# Reshaping a nanobody against HisH, swap by swap

The target was the imidazole glycerol phosphate synthase subunit HisH from Actinomycetes, or possibly one domain of it: MIPHMGWNTVDAAPGSQLFAGLDAGTRFYFVHSYAVQKWELETPGESPIAPPLVTWATHHVPFVAAVENGPLAATQFHPEKSGDAGAVLLSNWVKGIS

The starting binder was a 125-residue nanobody: DVQLVESGGGLVQPGGSLRLSCAASGRTDYFAVMGWFRQAPGKAREFVVAIGAGGNILDAVSLEGRFTISRDNAKNTVYLQINSLRPEDTAVYYCASFFFLFGLIYYNDNGHGYWGQGTLVTVSS

A model of the two together, with the target as the first chain:
């Protein structure tokens, strides 16, 4: 278990709205000691809800950096601490819920 | 059960200033990120500025620093100072709140418990 404090890149999910217009080298600020490492708890094809897009990052091991499912989104990084990249991400998010 | 109430909007001449307030009540988390968004007539809602519980501020790149956010964590209230107002700043201004859960931020849980009703700012001569 290794704390993650600092800037890191993400592997944006194909088709992501959150990360639209941000390149692969874009860094976001992370501060956590605990992260989700498995994404297998939902089977969306068995419910009316479409499957979420999952964006991964790596800090020693792969972990979930963001999840988006229509108007719902969550990130492990802090957009408010991520400079211009965070501003773009929040702008993309709000466009997706309009 | 979070309620956000914006206030302070109104009619202002170009070049003027306004101070908006957003009071949060109910089951708020002290580590919540709070922010301001706006929607001009006929346009999509856009990000203005956000502030974390620790005081860090994230501004929208396009707004040239004319919008200043501040926060009183003891009152669960954020303020938006808007200076040098322009006609294109005419919009409904919405306050929004985002929560931490084990280092995760989620932005919306169904779209209605984490947004205020909005306060109208009209910039007109």
């Amino acid at each position: 278990m290794i704390p993650h404090m600092g800037w890191n890149t993400v592997d944006a999910a194909p088709g992501s709205q959150l990360f639209a217009g941000l390149d692969a080298g874009t860094r976001f600020y992370f501060v956590h000691s605990y992260a989700v490492q498995k994404w297998e708890l939902e089977t969306p094809g068995e419910s009316p809800i479409a499957p979420p897009l999952v964006t991964w990052a790596t800090h020693h091991v792969p972990f979930v950096a963001a999840v988006e499912n229509g108007p719902l989104a969550a990130t492990q990084f802090h957009p408010e601490k991520s400079g211009d990249a965070g501003a773009v991400l929040l702008s993309n998010w709000v466009k997706g819920i309009s | 059960d979070v309620q956000l109430v914006e206030s302070g909007g109104g009619l202002v001449q170009p070049g003027g200033s306004l101070r908006l307030s957003c009071a949060a009540s109910g089951r708020t988390d002290y580590f919540a990120v709070m922010g301001w968004f706006r929607q001009a007539p006929g346009k999509a809602r856009e990000f203005v500025v956000a502030i974390g519980a620790g005081g860090n501020i994230l501004d929208a790149v396009s707004l040239e620093g004319r919008f200043t956010i501040s926060r009183d964590n003891a009152k669960n209230t954020v303020y938006l100072q808007i200076n040098s107002l322009r006609p294109e700043d005419t919009a409904v201004y919405y306050c929004a709140s985002f929560f931490f859960l084990f280092g995760l931020i989620y932005y919306n849980d169904n779209g209605h418990g984490y947004w205020g009703q909005g306060t109208l700012v009209t910039v007109s001569s």

The site of interest on the target included a strand running through L72, A73, A74 and T75, loop residues such as Q17, P71, H78 and I97, and helical stretches between P79 and G96. Positions are counted sequentially along each chain, with no antibody numbering scheme.

All structures and changes in binding here came from prediction, and none from measurement. Each mutant was compared with the baseline, the best design up to that point. The first baseline was the starting nanobody, which could not be placed on the target with confidence.

## Mutant 1: positions 56 and 103

Swapping N to Y at position 56 and G to T at position 103 gave a predicted loss. Tyrosine added an aromatic ring to the binder's CDR2 loop, and threonine put a branched side chain on a flexible point in CDR3. Neither design had a reliable pose, so contacts could not explain the result, and both swaps were dropped.

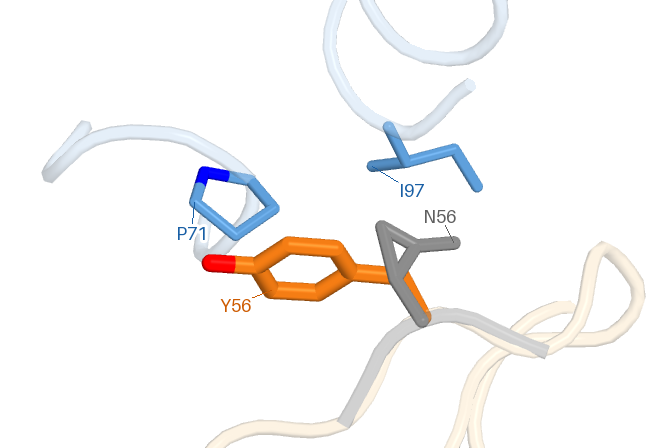
N to Y at position 56, with the old binder overlaid on the new pose, the old side chain gray, the new one orange, and target P71 and I97 blue. Here and below, any dashes link polar atoms that lie close in one sampled model; the text counts only contacts that most of the models share.

## Mutant 2: position 107

With Y to D at position 107, the modelled interaction got weaker. A large aromatic side chain in CDR3 had become a short, negative one, which is costly to bury. Lost nonpolar surface was a possible cause, though there was no dependable structure to check. The baseline kept its tyrosine.

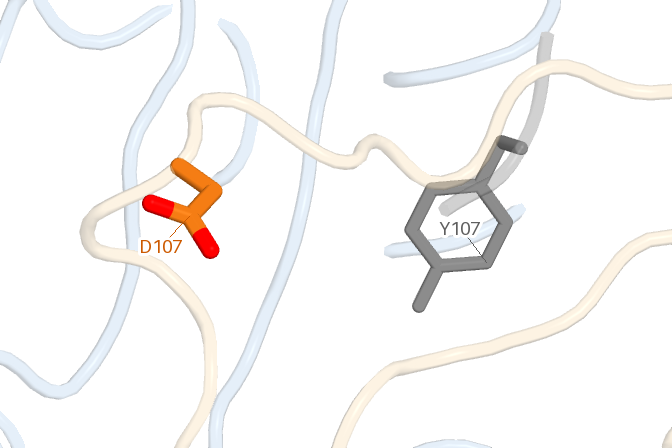
Y to D at position 107, with the old binder overlaid on the new pose and no target residue near enough to draw.

## Mutant 3: positions 103 and 107

G to D at position 103 and Y to E at position 107 together produced a predicted loss. The pair added two negative charges to CDR3 while removing a ring. The binder's placement stayed uncertain, neither swap could be blamed individually, and the baseline stood.

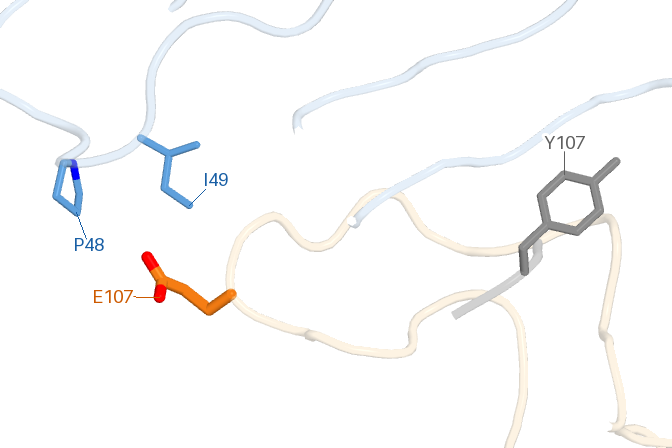
Y to E at position 107 with target P48 and I49, the old binder overlaid on the new pose.

## Mutant 4: positions 58 and 102

This mutant combined L to W at position 58 with F to Y at position 102, and its modelled interaction was weaker. Tryptophan brought much more bulk to CDR2, while tyrosine added just a hydroxyl to a CDR3 ring. No trustworthy contacts showed which mattered, and neither was kept.

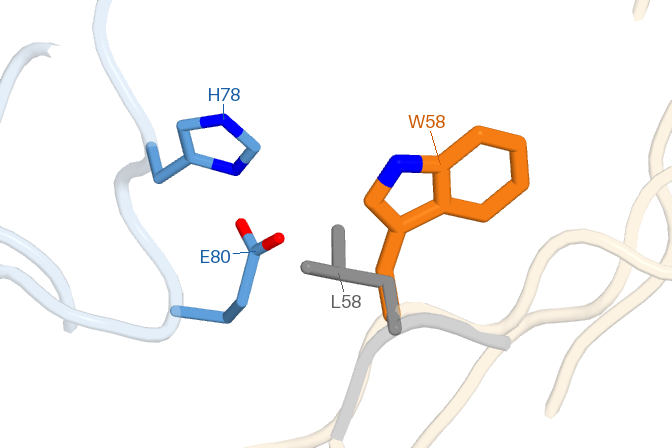
L to W at position 58 with target H78 and E80, the old binder overlaid on the new pose.

## Mutant 5: positions 103 and 104

Changing G to N at position 103 and L to K at position 104 led to a predicted loss. Both swaps made a greasy stretch of CDR3 more polar, which may have left it less inclined to settle against a protein. The pose was too uncertain to confirm that, and the pair was discarded.

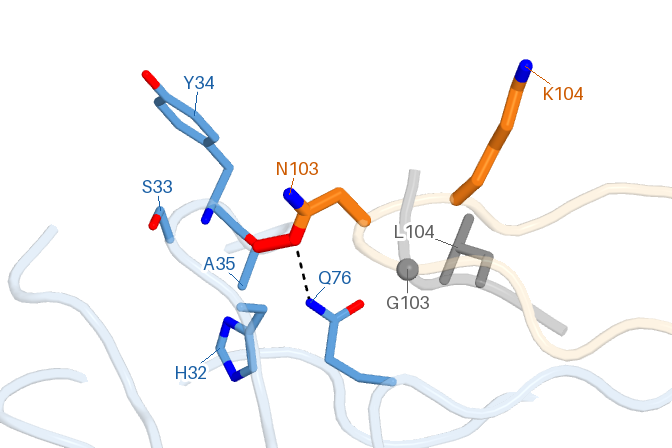
G to N at position 103 and L to K at position 104 with target H32, S33, Y34, A35 and Q76, the old binder overlaid on the new pose.

## Mutant 6: position 52

G to H at position 52 weakened the modelled interaction. Glycine fits tight spaces and allows backbone angles that other residues find difficult, so a histidine ring could have crowded or strained CDR2. That remained an inference without a credible pose. Glycine stayed.

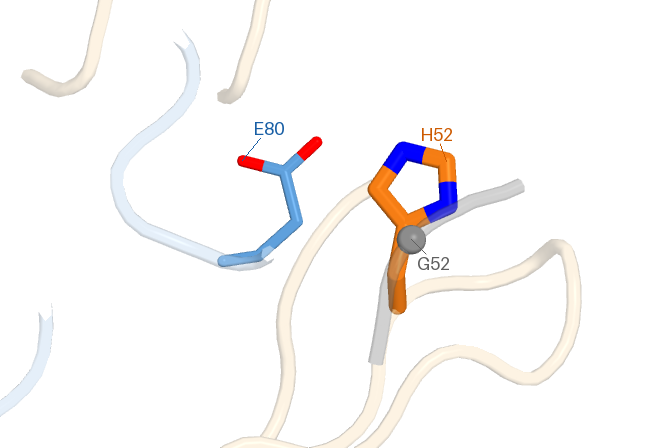
G to H at position 52, shown with target E80.

## Mutant 7: position 58

The swap of L to F at position 58 came out as a predicted loss. This CDR2 position remained hydrophobic, but its branched side chain became a larger, flat ring. The binder still had no clear placement that could explain the difference, and leucine was retained.

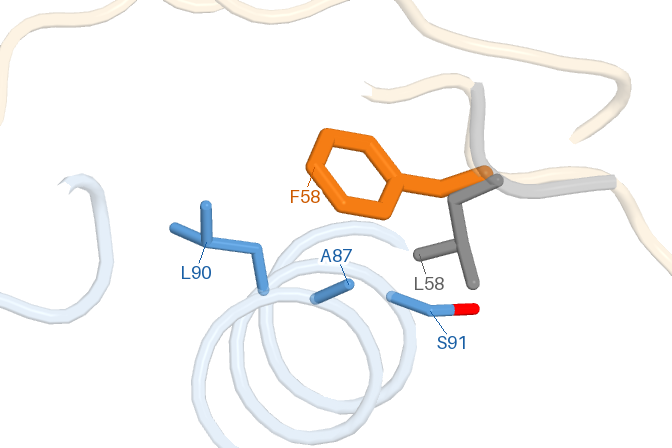
L to F at position 58 with target A87, L90 and S91, the old binder overlaid on the new pose.

## Mutant 8: positions 103 and 108

After G to S at position 103 and N to K at position 108, the modelled interaction was weaker. CDR3 had acquired a small hydroxyl and a positive charge, with no reliably placed partner for either. Both were dropped. Every replacement of G103 so far had come with a second swap, so the glycine's own importance was unresolved.

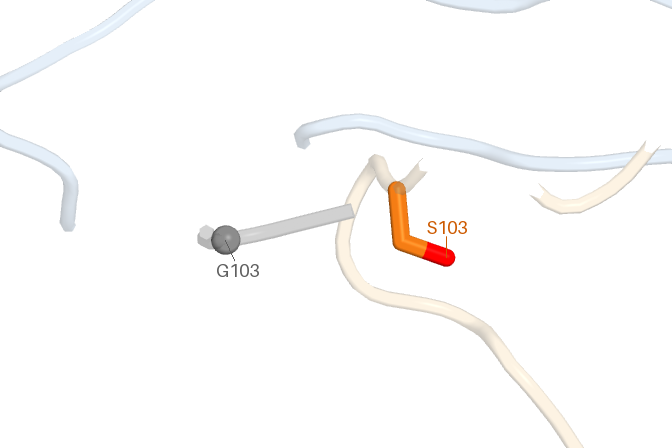
G to S at position 103, with the old binder overlaid on the new pose and no target residue within drawing range.

## Mutant 9: position 104

On its own, L to K at position 104 gave a predicted loss. This separated out one half of mutant 5 and showed that lysine was unfavorable even with the binder's G103 intact. Its charged tip may have been the problem, but the structure was too doubtful to say. The baseline was unchanged.

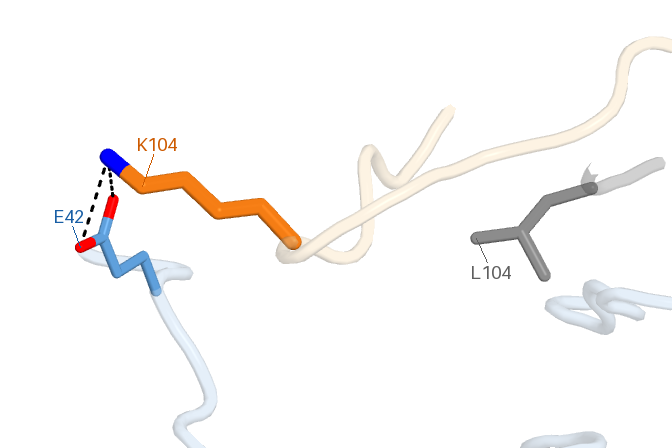
L to K at position 104 with target E42, the old binder overlaid on the new pose.

## Mutant 10: positions 52 and 100

Pairing G to R at position 52 with F to L at position 100 made the modelled interaction weaker. CDR2 took on a long, positive side chain, and CDR3 gave up a ring while staying hydrophobic. With the pose unresolved, the two effects could not be told apart. Neither swap went forward.

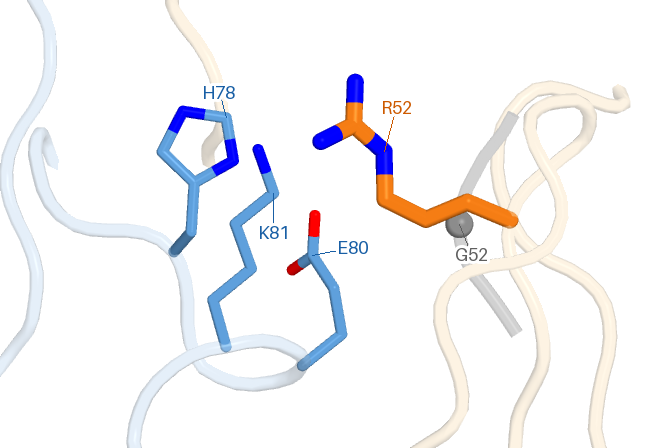
G to R at position 52, shown with target H78, E80 and K81.

## Mutant 11: position 58

L to R at position 58 resulted in a predicted loss. Arginine can form salt bridges, but it gives up leucine's compact nonpolar shape, and no dependable contacts showed it finding a partner. Leucine stayed, having now outperformed both a ring and a positive charge in single swaps.

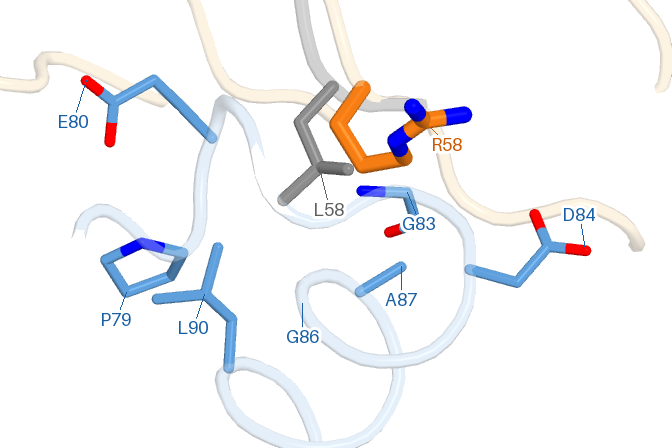
L to R at position 58, with target residues including E80, G83, D84 and A87.

## Mutant 12: position 52

Made alone, G to R at position 52 left the modelled interaction weaker. Arginine was therefore unfavorable without the second swap of mutant 10. Together with the histidine result, this suggested little tolerance for bulk at this CDR2 position, although no firm pose backed that reading. The baseline kept glycine.

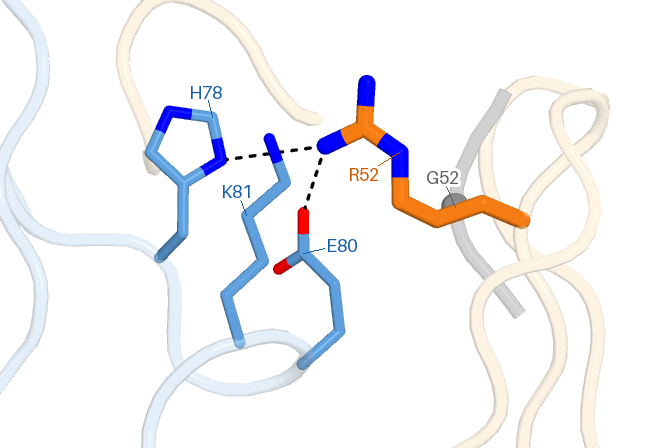
The lone swap of G to R at position 52, shown with target H78, E80 and K81.

## Mutant 13: positions 98 and 105

F to M at position 98 and I to L at position 105 added up to a predicted loss. Both CDR3 positions stayed hydrophobic, but one lost its ring and the other had its branch point moved. Shape may have mattered, though the uncertain placement offered no explanation. Both swaps were set aside.

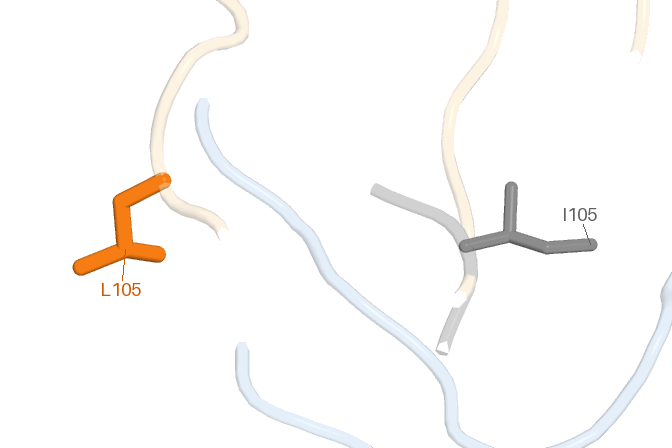
I to L at position 105, with the old binder overlaid on the new pose and no target residue close enough to show.

## Mutant 14: position 104

The modelled interaction weakened with L to P at position 104. Proline restricts the backbone and lacks the amide hydrogen needed to donate a hydrogen bond, either of which could have disturbed CDR3. There were no reliable contacts to test this against, and proline was not kept.

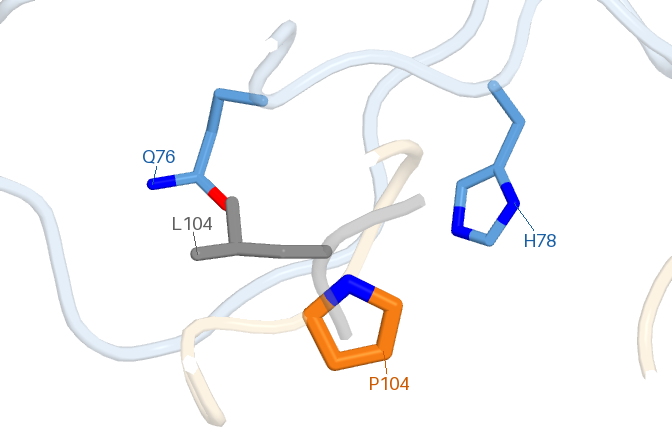
L to P at position 104 with target Q76 and H78, the old binder overlaid on the new pose.

## Mutant 15: positions 104 and 107

L to M at position 104 and Y to F at position 107 gave a large predicted gain. For the first time, the binder had a well-defined position on the target. Its M104 lay against target A74, T75 and Q76. Its F107 formed a backbone-to-backbone hydrogen bond with target A73, and nestled among target A73, T75, P79, L90 and W93.

Those mostly nonpolar surroundings plausibly suited phenylalanine, which has no hydroxyl to bury, and would also account for the poor showing of aspartate and glutamate. Methionine may have offered a flexible fit along the strand without lysine's charge or proline's rigidity. Neither swap was tried alone, so the credit belonged to the pair, and this mutant became the baseline.

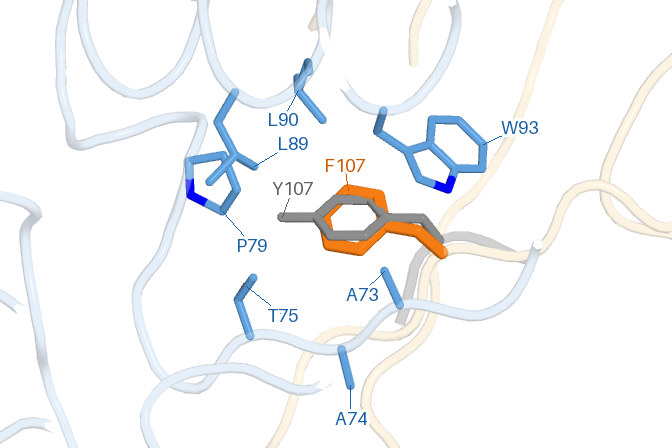
Y to F at position 107, shown with target A73, A74, T75, P79, L89, L90 and W93.

## Mutant 16: positions 52 and 109

G to P at position 52 and D to E at position 109 gave a large predicted loss. In the baseline, the binder's G52 had only grazed target E80, while its D109 rested against target P71 and I97. The mutant could no longer be placed with confidence.

Proline may have distorted CDR2, in keeping with the other losses on replacing that glycine. Glutamate also pushed a negative charge farther out at a position with nonpolar neighbors. Either could have contributed, and both were dropped.

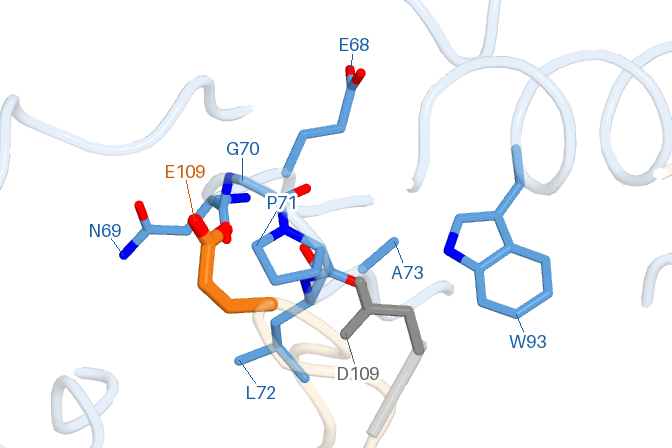
D to E at position 109, the mutant overlaid on the baseline pose, with target residues including P71, L72 and W93.

## Mutant 17: positions 105 and 107

With I to S at position 105 and F to H at position 107, the modelled interaction became much weaker. The baseline's I105 had touched target H78 and shared a backbone hydrogen bond with target T75, while its F107 sat against target P79, L90 and W93. After the swaps, no reliable pose remained.

Serine and histidine can still make backbone hydrogen bonds, so the likelier problem was the loss of nonpolar side chains that helped hold the loop in place. The share due to each was unknown, and the baseline kept I105 and F107.

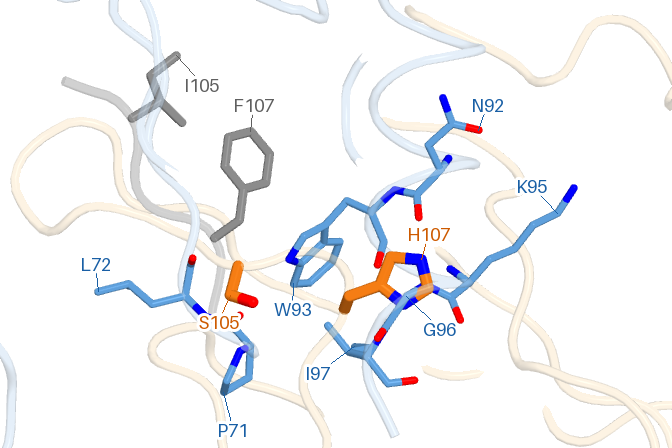
F to H at position 107 and I to S at position 105, the mutant overlaid on the baseline pose, with target residues including P71, L72, W93 and I97.

## Mutant 18: positions 58 and 98

Swapping L to Q at position 58 and F to L at position 98 produced a large predicted loss. The binder's L58 had lain across target E80, G83, G86 and A87. Glutamine lost the G86 contact but kept the others and added a hydrogen bond to the backbone of target G83. The binder's L98 still touched target W93, as F98 had. Elsewhere, binder N56 lost contact with target E80, and binder F107 reached target L89.

These modest shifts did not fully explain so large a drop. Leucine at 58 may have matched the small target residues better, or the ring at 98 may have covered the tryptophan better. The new hydrogen bond did not rescue the mutant, and neither swap was kept.

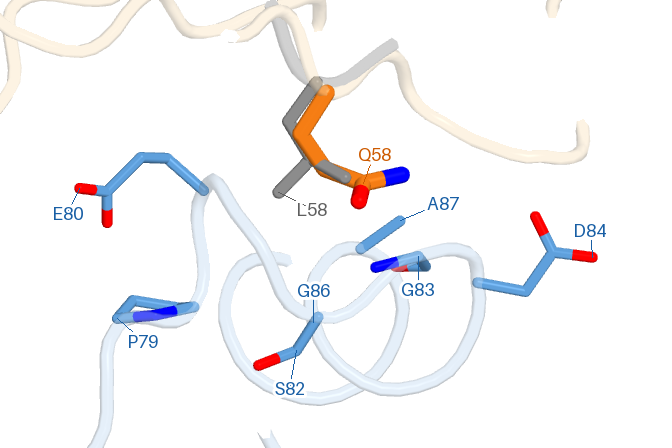
L to Q at position 58, with target residues including E80, G83, G86 and A87.

## Mutant 19: position 109

Swapping D to K at position 109 gave a predicted gain. Aspartate had touched target P71 and I97. Lysine kept both, extended to target W93 and G96, and formed a hydrogen bond with target Q17 and a backbone-to-backbone one with target P71. Other binder residues also picked up target contacts: R45 with I97, F98 with L90, and F107 with L89.

Lysine's long hydrocarbon stem probably suited the nonpolar neighbors better than an acid did, while leaving its amine free for a polar partner. No salt bridge appeared, so the result was not evidence of simple charge pairing. This mutant became the baseline.

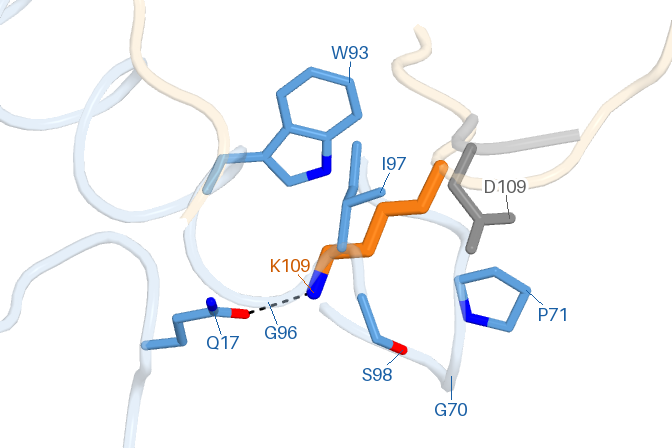
D to K at position 109, with target residues including Q17, P71, W93, G96 and I97.

## What the predictions favored against HisH

The best design overall was mutant 19: DVQLVESGGGLVQPGGSLRLSCAASGRTDYFAVMGWFRQAPGKAREFVVAIGAGGNILDAVSLEGRFTISRDNAKNTVYLQINSLRPEDTAVYYCASFFFLFGMIYFNKNGHGYWGQGTLVTVSS

It carried L to M at position 104, Y to F at position 107 and D to K at position 109. Its interface was predicted with confidence, and its modelled interaction was far stronger than that of the starting nanobody.

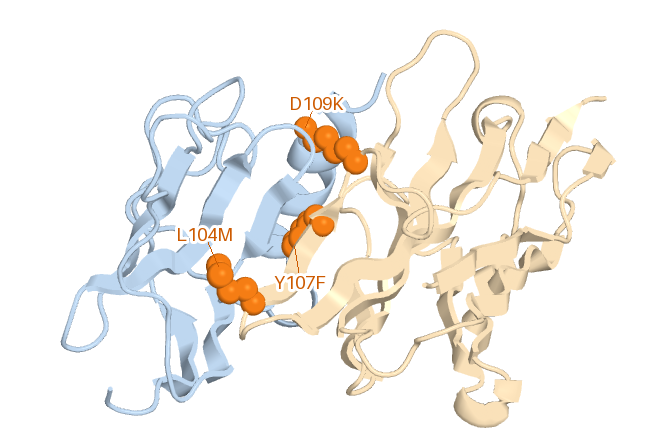
The whole final complex, with the target pale blue, the binder pale orange, and side chains that differ from the start as orange spheres.

The predictions favored a CDR3 running along the target's strand, with backbone hydrogen bonds from binder I105, F107 and K109 to target T75, A73 and P71, respectively. The preferred side chains were a flexible, uncharged one at 104, a hydrophobic one at 105, a nonpolar ring at 107, and a long one with a hydrogen-bonding tip at 109. Only the gain at 109 was traced to a single swap.

The target's helical surface was covered largely by hydrophobic binder residues. L58 lay over target G86 and A87, and F98 met target L90 and W93. The binder's framework contributed too, through positions that were never varied: F37 and W115 touched target W93, and F47 touched target A87, L90 and S91.

Judged by single swaps on the starting design, the predictions argued against bulk at binder position 52, phenylalanine or arginine at 58, lysine or proline at 104, and aspartate at 107. Paired swaps added a caution against polar replacements at 58, 105 and 107, and against giving up the ring at 98. Overall, they favored close nonpolar packing around target L90 and W93, supported by backbone pairing along the neighboring strand.